The starting design is an antibody Fv modelled against a cold-shock protein from Clostridium.

Target: MEKRTGTVKKIVSERGFGFIKDQENDYFFHFSNMVDPDKFKQLEIGDKVEFDISQDKSNREVAINIKGADI

Starting design: VH: QVQLQQSGPELVKPGASVKISCKASGYTSKGLYINWVKQRPGQGLEWIGRIAPVVNIINYSEKFKGKATLTADKSSSTAYMHLSSLTSVDSAVYFCARELVYMGYYGPMDYWGQGTSVTVSS VL: DILLTQSPAILSVSPGERVSLSCRASQSIGDDLHWYQQRTNGSPRPLIKYATTLLSGIPSRFSGSGSGTDFTLNINSVESEDIADYFCQQSFSPSSTFGAGTKLELK

In silico complex, binder last:
């Protein structure tokens, strides 16, 4: 599974989800799919992230294994 | 392995409050919601609410708003439910349960505590 | 709130019988329906997740079917240890609900 890189586009903090964009698409993510969910409240719009693409049970593409791009 | 250990039985007077604890061992960030469920003697299960301690997101059943308050302490891996203004209809067993989340969907409760009996006596 | 109606309320059986327990939702919930077993004085035990997926450690005599509004829990050949209450639960809404349950008892 190739790692993708993108930026945080939107955060809905009170609902625990957001969207990540790359050059082509927007991807939904839920805090539970972050490598470290404790860092969800630290995310800001424009932050660079690494992630994988998976499919939800409705076959929609979603972001998983989300973490900060710069270590 | 995940285990949920609840605090012991409570015998209280009408009008009092009680705080029930639910301590997770083996708790991980992937099992992020703790649910609370009420069961009166000989009755079915009623969902009270859920809490995601990591992000402090809470949902309540409309029926239990004002009755139940959910909190959590991440450092001790313990979730709490506070029940206020107790009356005889609040006498029940209360369960905590971990909710399995899949791709942002709410899910089943895969691990349950042993239950905490609350008895409101006159 | 989404209402889950379970039927029958009580089902009397002998070991070896095949049984089917119904759960009907007041609106379509996709496959966001889960089944639980509760023995006397016990905590609920998850059996089936997402309508059809058997949880680990659950005997293969249990199976689930359905989607949308109509769901069924099947026990292919009832054993005496299966005598319990059975509940369905929906996770479609942020406000989860349970059915009233079906009591499976010994004939």
């Amino acid at each position: 599974m190739e790692k993708r890189t993108g930026t945080v586009k939107k955060i809905v903090s009170e609902r625990g989800f957001g969207f990540i964009k790359d050059q082509e698409n927007d991807y939904f993510f839920h805090f539970s799919n972050m490598v470290d969910p404790d860092k969800f409240k630290q995310l800001e719009i424009g932050d660079k992230v690494e992630f994988d693409i998976s499919q939800d049970k409705s076959n929609r593409e979603v972001a998983i294994n989300i973490k900060g791009a710069d270590i | 392995q995940v285990q949920l250990q609840q605090s012991g039985p409570e015998l209280v007077k009408p009008g009092a409050s009680v705080k029930i604890s639910c301590k997770a061992s083996g708790y991980t960030s992937k099992g992020l919601y703790i649910n609370w469920v009420k069961q009166r003697p000989g009755q079915g299960l009623e969902w009270i609410g859920r809490i995601a301690p990591v992000v402090n997101i809470i949902n309540y059943s409309e029926k239990f708003k004002g009755k139940a308050t959910l909190t959590a302490d991440k450092s001790s891996s313990t979730a709490y439910m506070h029940l206020s203004s107790l009356t005889s209809v609040d006498s029940a067993v209360y369960f905590c349960a971990r909710e399995l989340v899949y791709m942002g969907y709410y899910g089943p409760m895969d691990y349950w505590g042993q239950g905490t009996s609350v008895t409101v006596s006159s | 709130d989404i209402l889950l109606t379970q039927s029958p309320a009580i089902l009397s059986v002998s070991p070896g019988e095949r049984v089917s327990l119904s759960c009907r939702a007041s609106q379509s919930i996709g496959d966001d329906l889960h089944w639980y077993q509760q023995r006397t004085n016990g905590s609920p035990r998850p059996l089936i997740k997402y309508a059809t997926t058997l949880l680990s450690g659950i005997p293969s005599r249990f199976s689930g079917s359905g989607s949308g509004t109509d769901f069924t829990l099947n026990i292919n050949s009832v054993e005496s240890e299966d005598i319990a209450d059975y509940f369905c639960q929906q996770s479609f809404s942020p406000s989860s609900t349970f059915g009233a349950g079906t009591k499976l008892e010994l004939k």

Every structure and effect on binding here is a computed estimate, and none has been measured. Numbering runs sequentially along each chain.

Heavy-chain L32, Y33, A52, V55 and I57 gather around the target's F31, while heavy-chain V54 and K74 meet the helix holding target D38. Heavy-chain M103 and Y105 lie against target D56, and light-chain D31 and D32 form salt bridges with target K57. Each candidate edits the running best, initially this design.

## Heavy-chain V55→D

In CDR-H2, V55 packs against target F31 and F40, with a backbone hydrogen bond to K41. The predicted effect of V55→D is weaker binding. No reliable pose emerges, probably because a charged group is costly to bury against phenylalanines.

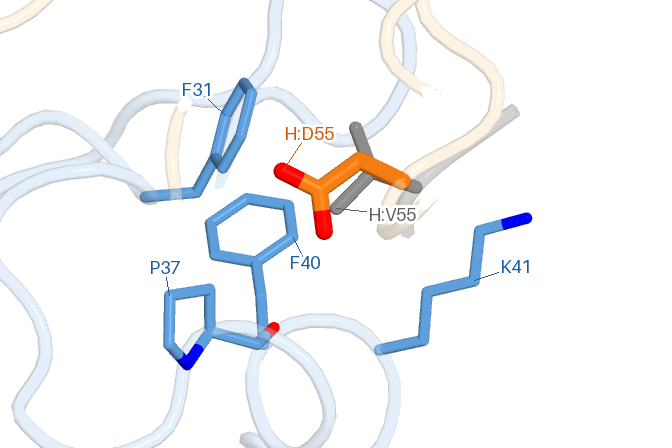
Heavy-chain V55→D, overlaid on the earlier pose, with the old side chain gray, the new one orange and target F31, P37, F40 and K41 blue. Dashes in these pictures mark polar contacts in a single prediction; the description keeps to bonds found in a majority of the models.

## Heavy-chain Y105→R

Y105, in CDR-H3, rests on target D56 and K57 and hydrogen-bonds to D56. Should the binder carry Y105→R, its affinity is expected to fall. The complex becomes uncertain. Arginine could pair with D56, but it lacks the ring and may repel K57.

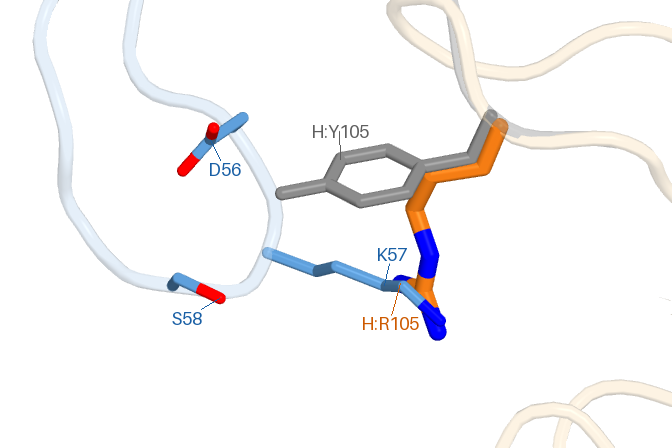
Heavy-chain Y105→R, overlaid on the earlier pose, with target D56, K57 and S58.

## Heavy-chain Y102→L

Y102, also in CDR-H3, only grazes target Q55 and K57. Honestly, the modelled Y102→L mutant looks like a step backward. It has no dependable placement, and a purely hydrophobic side chain may be ill suited to these polar neighbours.

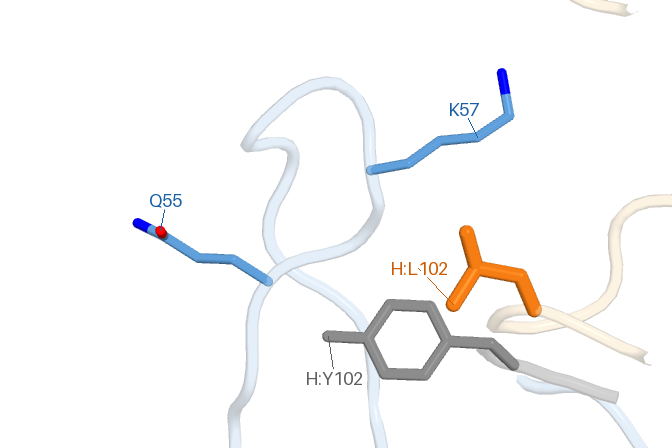
Heavy-chain Y102→L beside target Q55 and K57.

## Heavy-chain V101→H

V101 sits in CDR-H3, just brushing target H30 and S32. For V101→H, computed binding decreases. The binder no longer docks convincingly, perhaps because the larger, polar ring does not fit the valine's space.

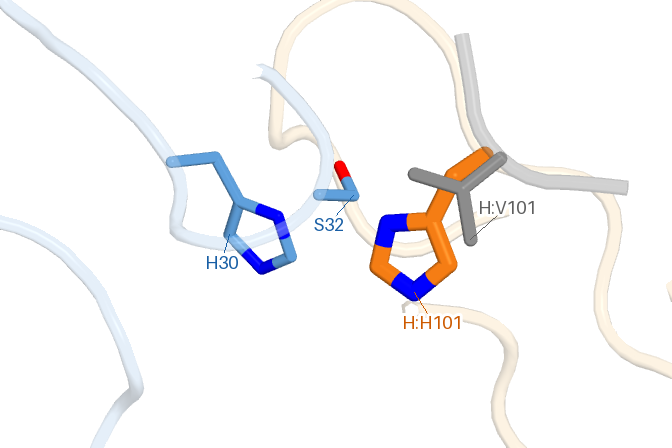
Heavy-chain V101→H beside target H30 and S32.

## Heavy-chain Y102→R

This edit puts a positive charge where tyrosine skims target Q55 and K57. With Y102→R, affinity is predicted to drop. The pose is unresolved, and repulsion from K57 is a plausible cause.

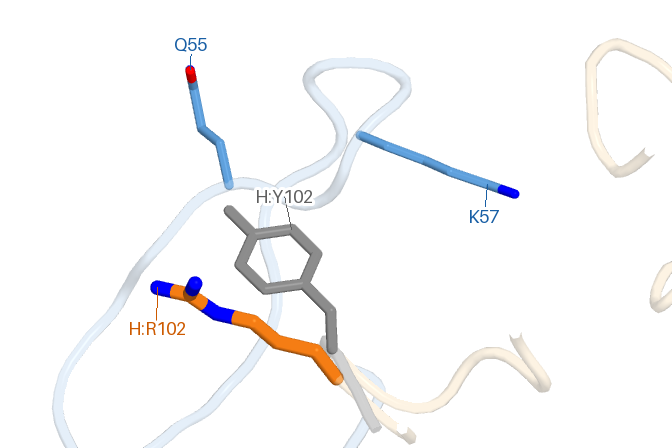
Heavy-chain Y102→R beside target Q55 and K57.

## Heavy-chain G104→T

G104, in CDR-H3, makes glancing contact with target H30, S32 and N33. The G104→T mutant looks like a setback in the prediction. No trustworthy complex forms. The loop may need glycine's small size or its backbone freedom.

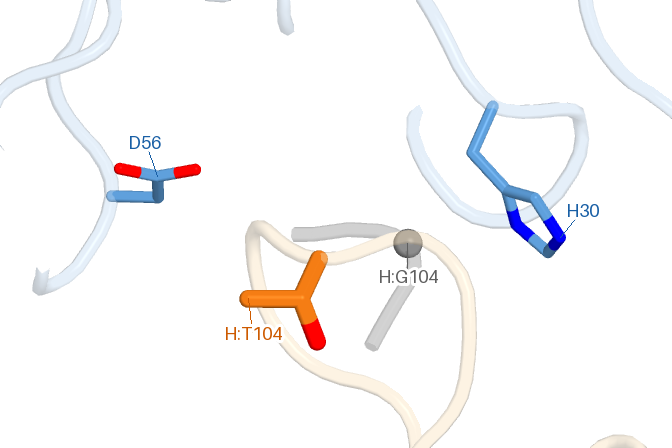
Heavy-chain G104→T with target H30 and D56.

## Heavy-chain Y33→D

Y33, in CDR-H1, packs against target F31. The computed result for Y33→D is a loss of binding strength. Docking turns uncertain, likely because a short, charged side chain cannot replace an aromatic partner for F31.

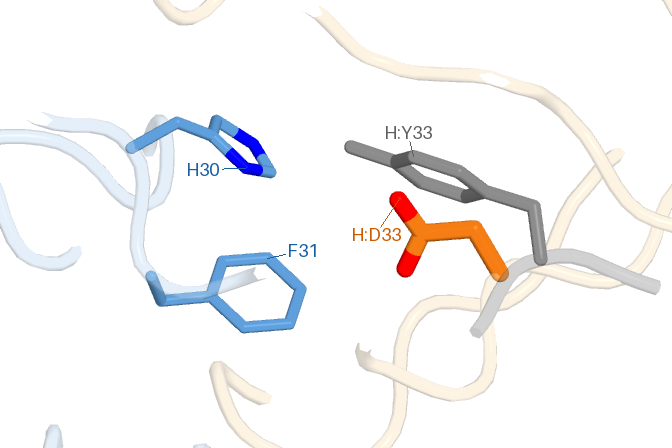
Heavy-chain Y33→D beside target H30 and F31.

## Heavy-chain Y102→D

Here an acid replaces the tyrosine at the fringe of target Q55 and K57. Should the binder carry Y102→D, its affinity is expected to rise, and this candidate becomes the running best.

D102 only grazes K57, but heavy-chain V101 now packs against target H30, and light-chain Y50 against K57. Since leucine and arginine both fared worse, negative charge near the lysine may be what helps, even without a salt bridge.

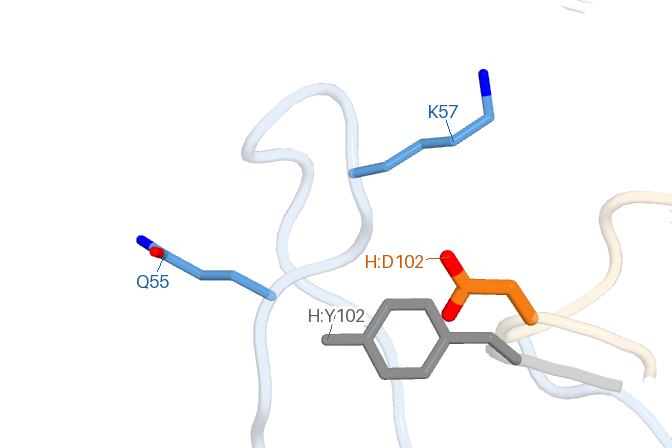
Heavy-chain Y102→D beside target Q55 and K57.

## Heavy-chain Y105→M

In the running best, Y105 lies on target D56 and K57 and hydrogen-bonds to D56 and S58. As modelled, Y105→M looks like a step backward. Methionine holds no stable contact, although heavy-chain M103 gains packing on target I64. Hydrophobic bulk apparently cannot stand in for the ring and hydroxyl.

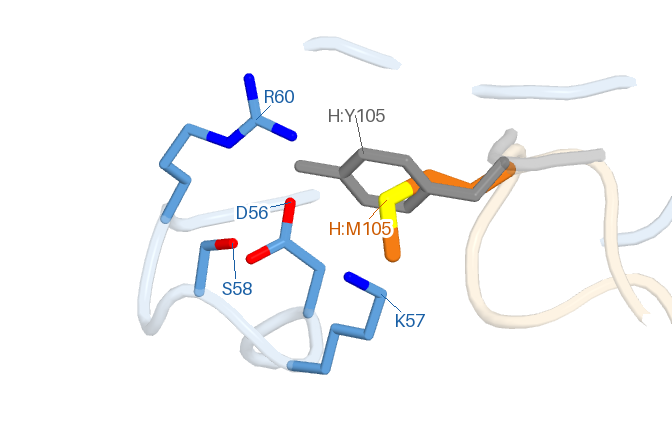
Heavy-chain Y105→M with target D56, K57, S58 and R60.

## Light-chain D31→S

D31, in CDR-L1, forms a salt bridge with target K57. The predicted change in binding for D31→S is essentially none, so the running best stays. Serine makes no lasting contact, but nearby light-chain D32 and heavy-chain D102 may supply enough negative charge.

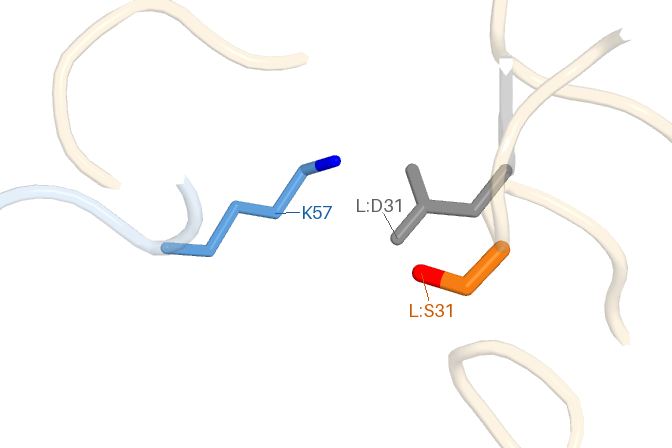
Light-chain D31→S beside target K57.

## Light-chain Y50→Q

Y50, in CDR-L2, packs against target K57. With Y50→Q, affinity is expected to hold about steady, and the edit is not kept. Glutamine scarcely reaches K57. Heavy-chain K30 gains packing on target S32, and heavy-chain I57 on R15 and F40, while heavy-chain V54 loses D38. These shifts may offset one another.

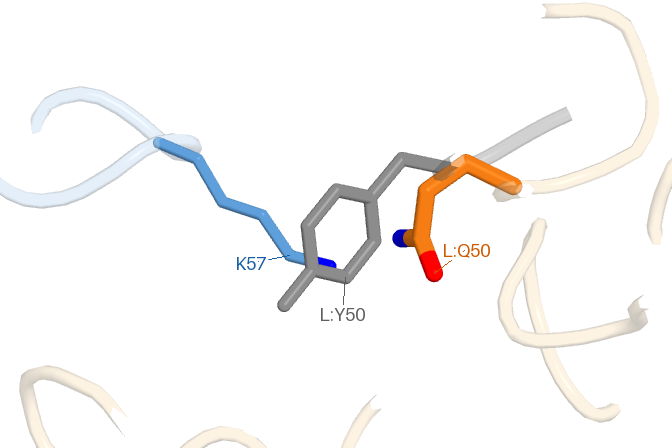
Light-chain Y50→Q beside target K57.

## Heavy-chain G31→F

G31, in CDR-H1, lightly touches target F31, S32 and P37. Honestly, the G31→F mutant looks worse in the prediction.

The new ring packs on S32 and P37, and heavy-chain V101 trades target H30 for S32. However, light-chain D31 and Y50 both lose their hold on target K57. The added bulk may shift the binder, buying local contact at the expense of distant ones.

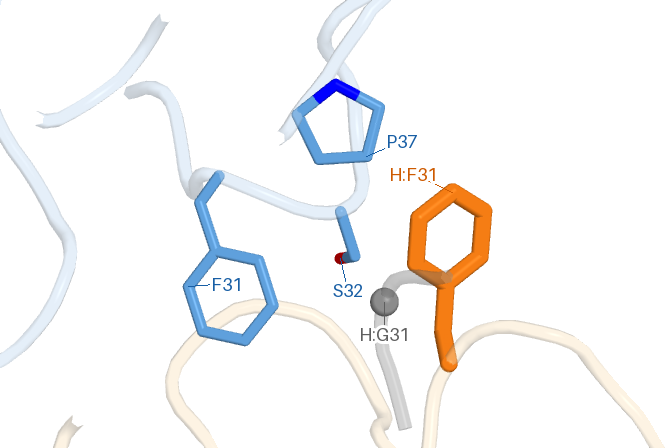
Heavy-chain G31→F with target F31, S32 and P37.

## Light-chain P94→K

P94, in CDR-L3, lies at the edge of target R15. Computed binding for P94→K goes down. Lysine finds no stable partner, though heavy-chain I57 picks up target E14. Repulsion between lysine and arginine is the likely problem.

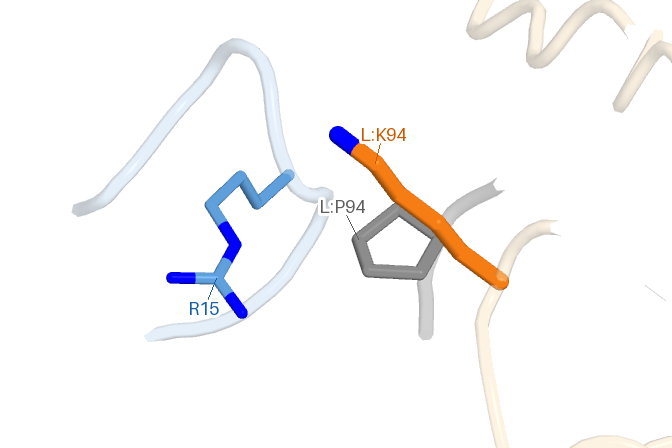
Light-chain P94→K beside target R15.

## Heavy-chain Y105→E

This edit swaps an acid for the tyrosine that spans target D56, K57 and S58. Should the binder carry Y105→E, its affinity is predicted to fall.

Glutamate packs on K57 and forms a salt bridge with it, and heavy-chain I57 gains target E14 and R15. But the acid also sits close to the like-charged D56. Neutral tyrosine probably suits this mixed-charge patch because it can engage both residues without repelling either.

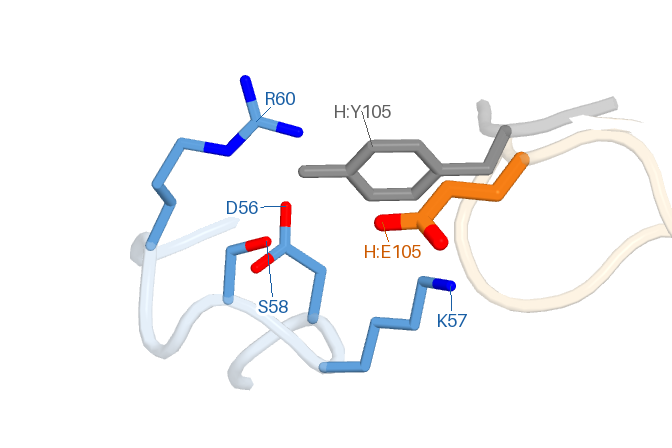
Heavy-chain Y105→E with target D56, K57, S58 and R60.

## Light-chain P94→D

Aspartate now replaces the proline that brushes target R15. The modelled P94→D mutant looks like an improvement, and it joins heavy-chain Y102→D in the running best.

D94 forms a salt bridge with R15, and heavy-chain K30 gains packing on target S32. The opposite result with lysine suggests that the sign of the charge matters here, rather than simply the removal of proline.

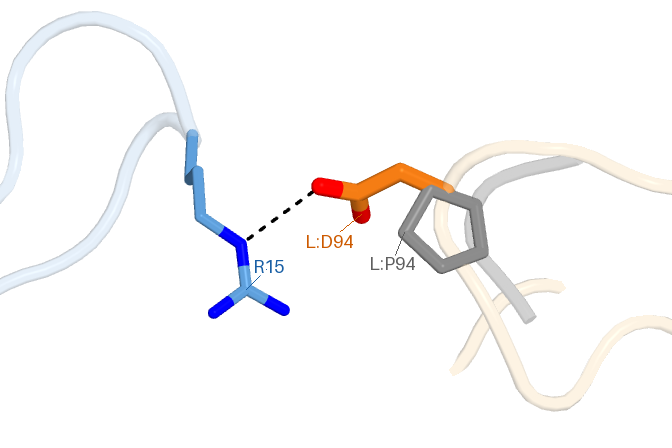
Light-chain P94→D beside target R15.

## Heavy-chain K30→W

K30, in CDR-H1, packs on target S32 and P37 and hydrogen-bonds to the backbone of M34 and V35. The predicted effect of K30→W is a large decrease in binding.

Tryptophan keeps no stable contact, and heavy-chain I57 loses target F31, although heavy-chain M103 gains S54. The rigid ring probably cannot reach in where the slender lysine does, and the loss seems to unsettle the neighbouring interface.

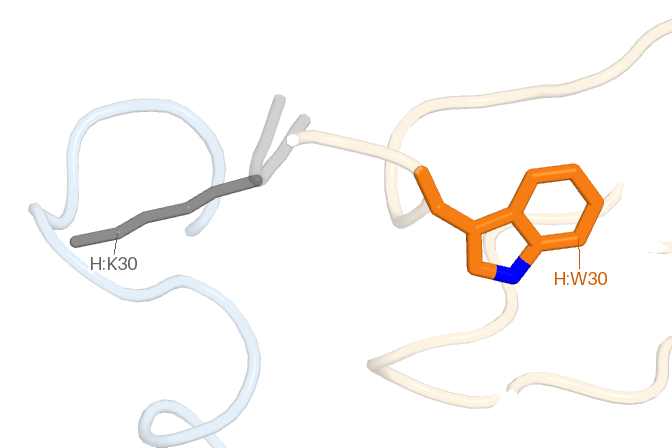
Heavy-chain K30→W, with the old binder overlaid on the new pose and no target residue near enough to draw.

## Heavy-chain S29→P

S29, in CDR-H1, has no persistent contact with the target. With S29→P, affinity is expected to rise, and the edit enters the running best.

Proline makes no stable contact either. Next door, heavy-chain K30 gives up target S32 and the backbone of M34 and V35, forming salt bridges with D36 and D38 instead. Heavy-chain V54 also gains packing on target F31. Proline may restrict the loop in a way that points the lysine toward the acids.

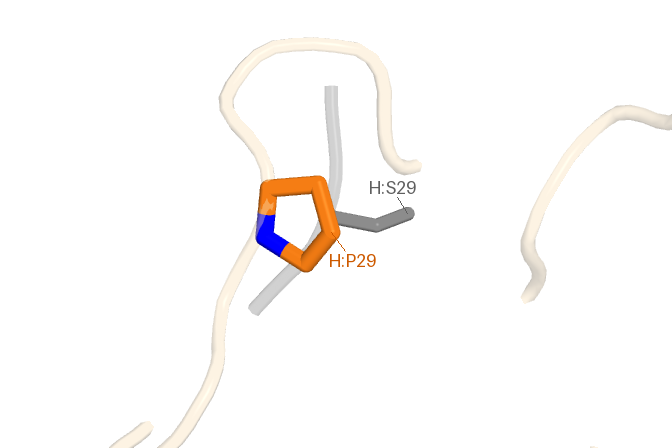
Heavy-chain S29→P, with no target residue near enough to draw.

## What the predictions favor

The best design overall carries heavy-chain S29→P + Y102→D and light-chain P94→D. It is predicted to bind far better than the start, with a confidently modelled interface.

Final design: VH: QVQLQQSGPELVKPGASVKISCKASGYTPKGLYINWVKQRPGQGLEWIGRIAPVVNIINYSEKFKGKATLTADKSSSTAYMHLSSLTSVDSAVYFCARELVDMGYYGPMDYWGQGTSVTVSS VL: DILLTQSPAILSVSPGERVSLSCRASQSIGDDLHWYQQRTNGSPRPLIKYATTLLSGIPSRFSGSGSGTDFTLNINSVESEDIADYFCQQSFSDSSTFGAGTKLELK

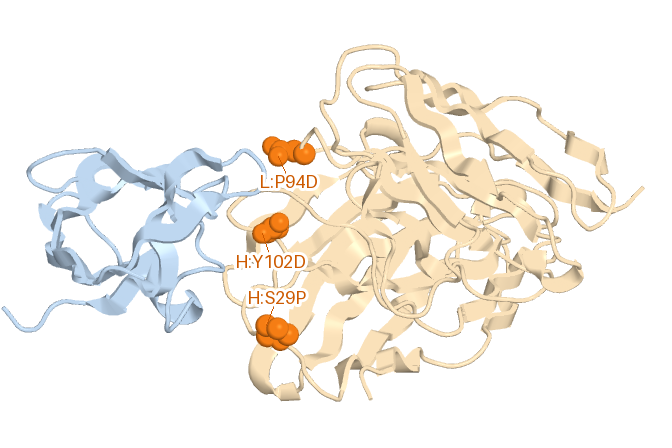
The final complex, with the target pale blue, the binder pale orange and the side chains that differ from the start as orange spheres.

The predictions favor aromatic and hydrophobic cover for target F31, supplied by heavy-chain Y33, A52, V54, V55 and I57. In CDR-H3, they favor keeping valine at 101 against target H30, glycine at 104, and tyrosine at 105 across target D56, K57 and S58. Heavy-chain M103 adds packing on target S54, D56, V62 and I64, though no edit tests it.

Around this core, they favor complementary charges. Target R15 pairs with light-chain D94, and target D36 and D38 with heavy-chain K30, apparently helped by the adjacent proline. Heavy-chain K74 also bridges to D38. Target K57 suits acidic surroundings, from light-chain D31 and D32 and heavy-chain D102, although light-chain D31 and Y50 each tolerate a neutral polar replacement.

The changes to avoid, by these predictions, are acids against target F31 or D56, positive charges beside target R15 or K57, and extra bulk at heavy-chain 30, 31, 101 or 104.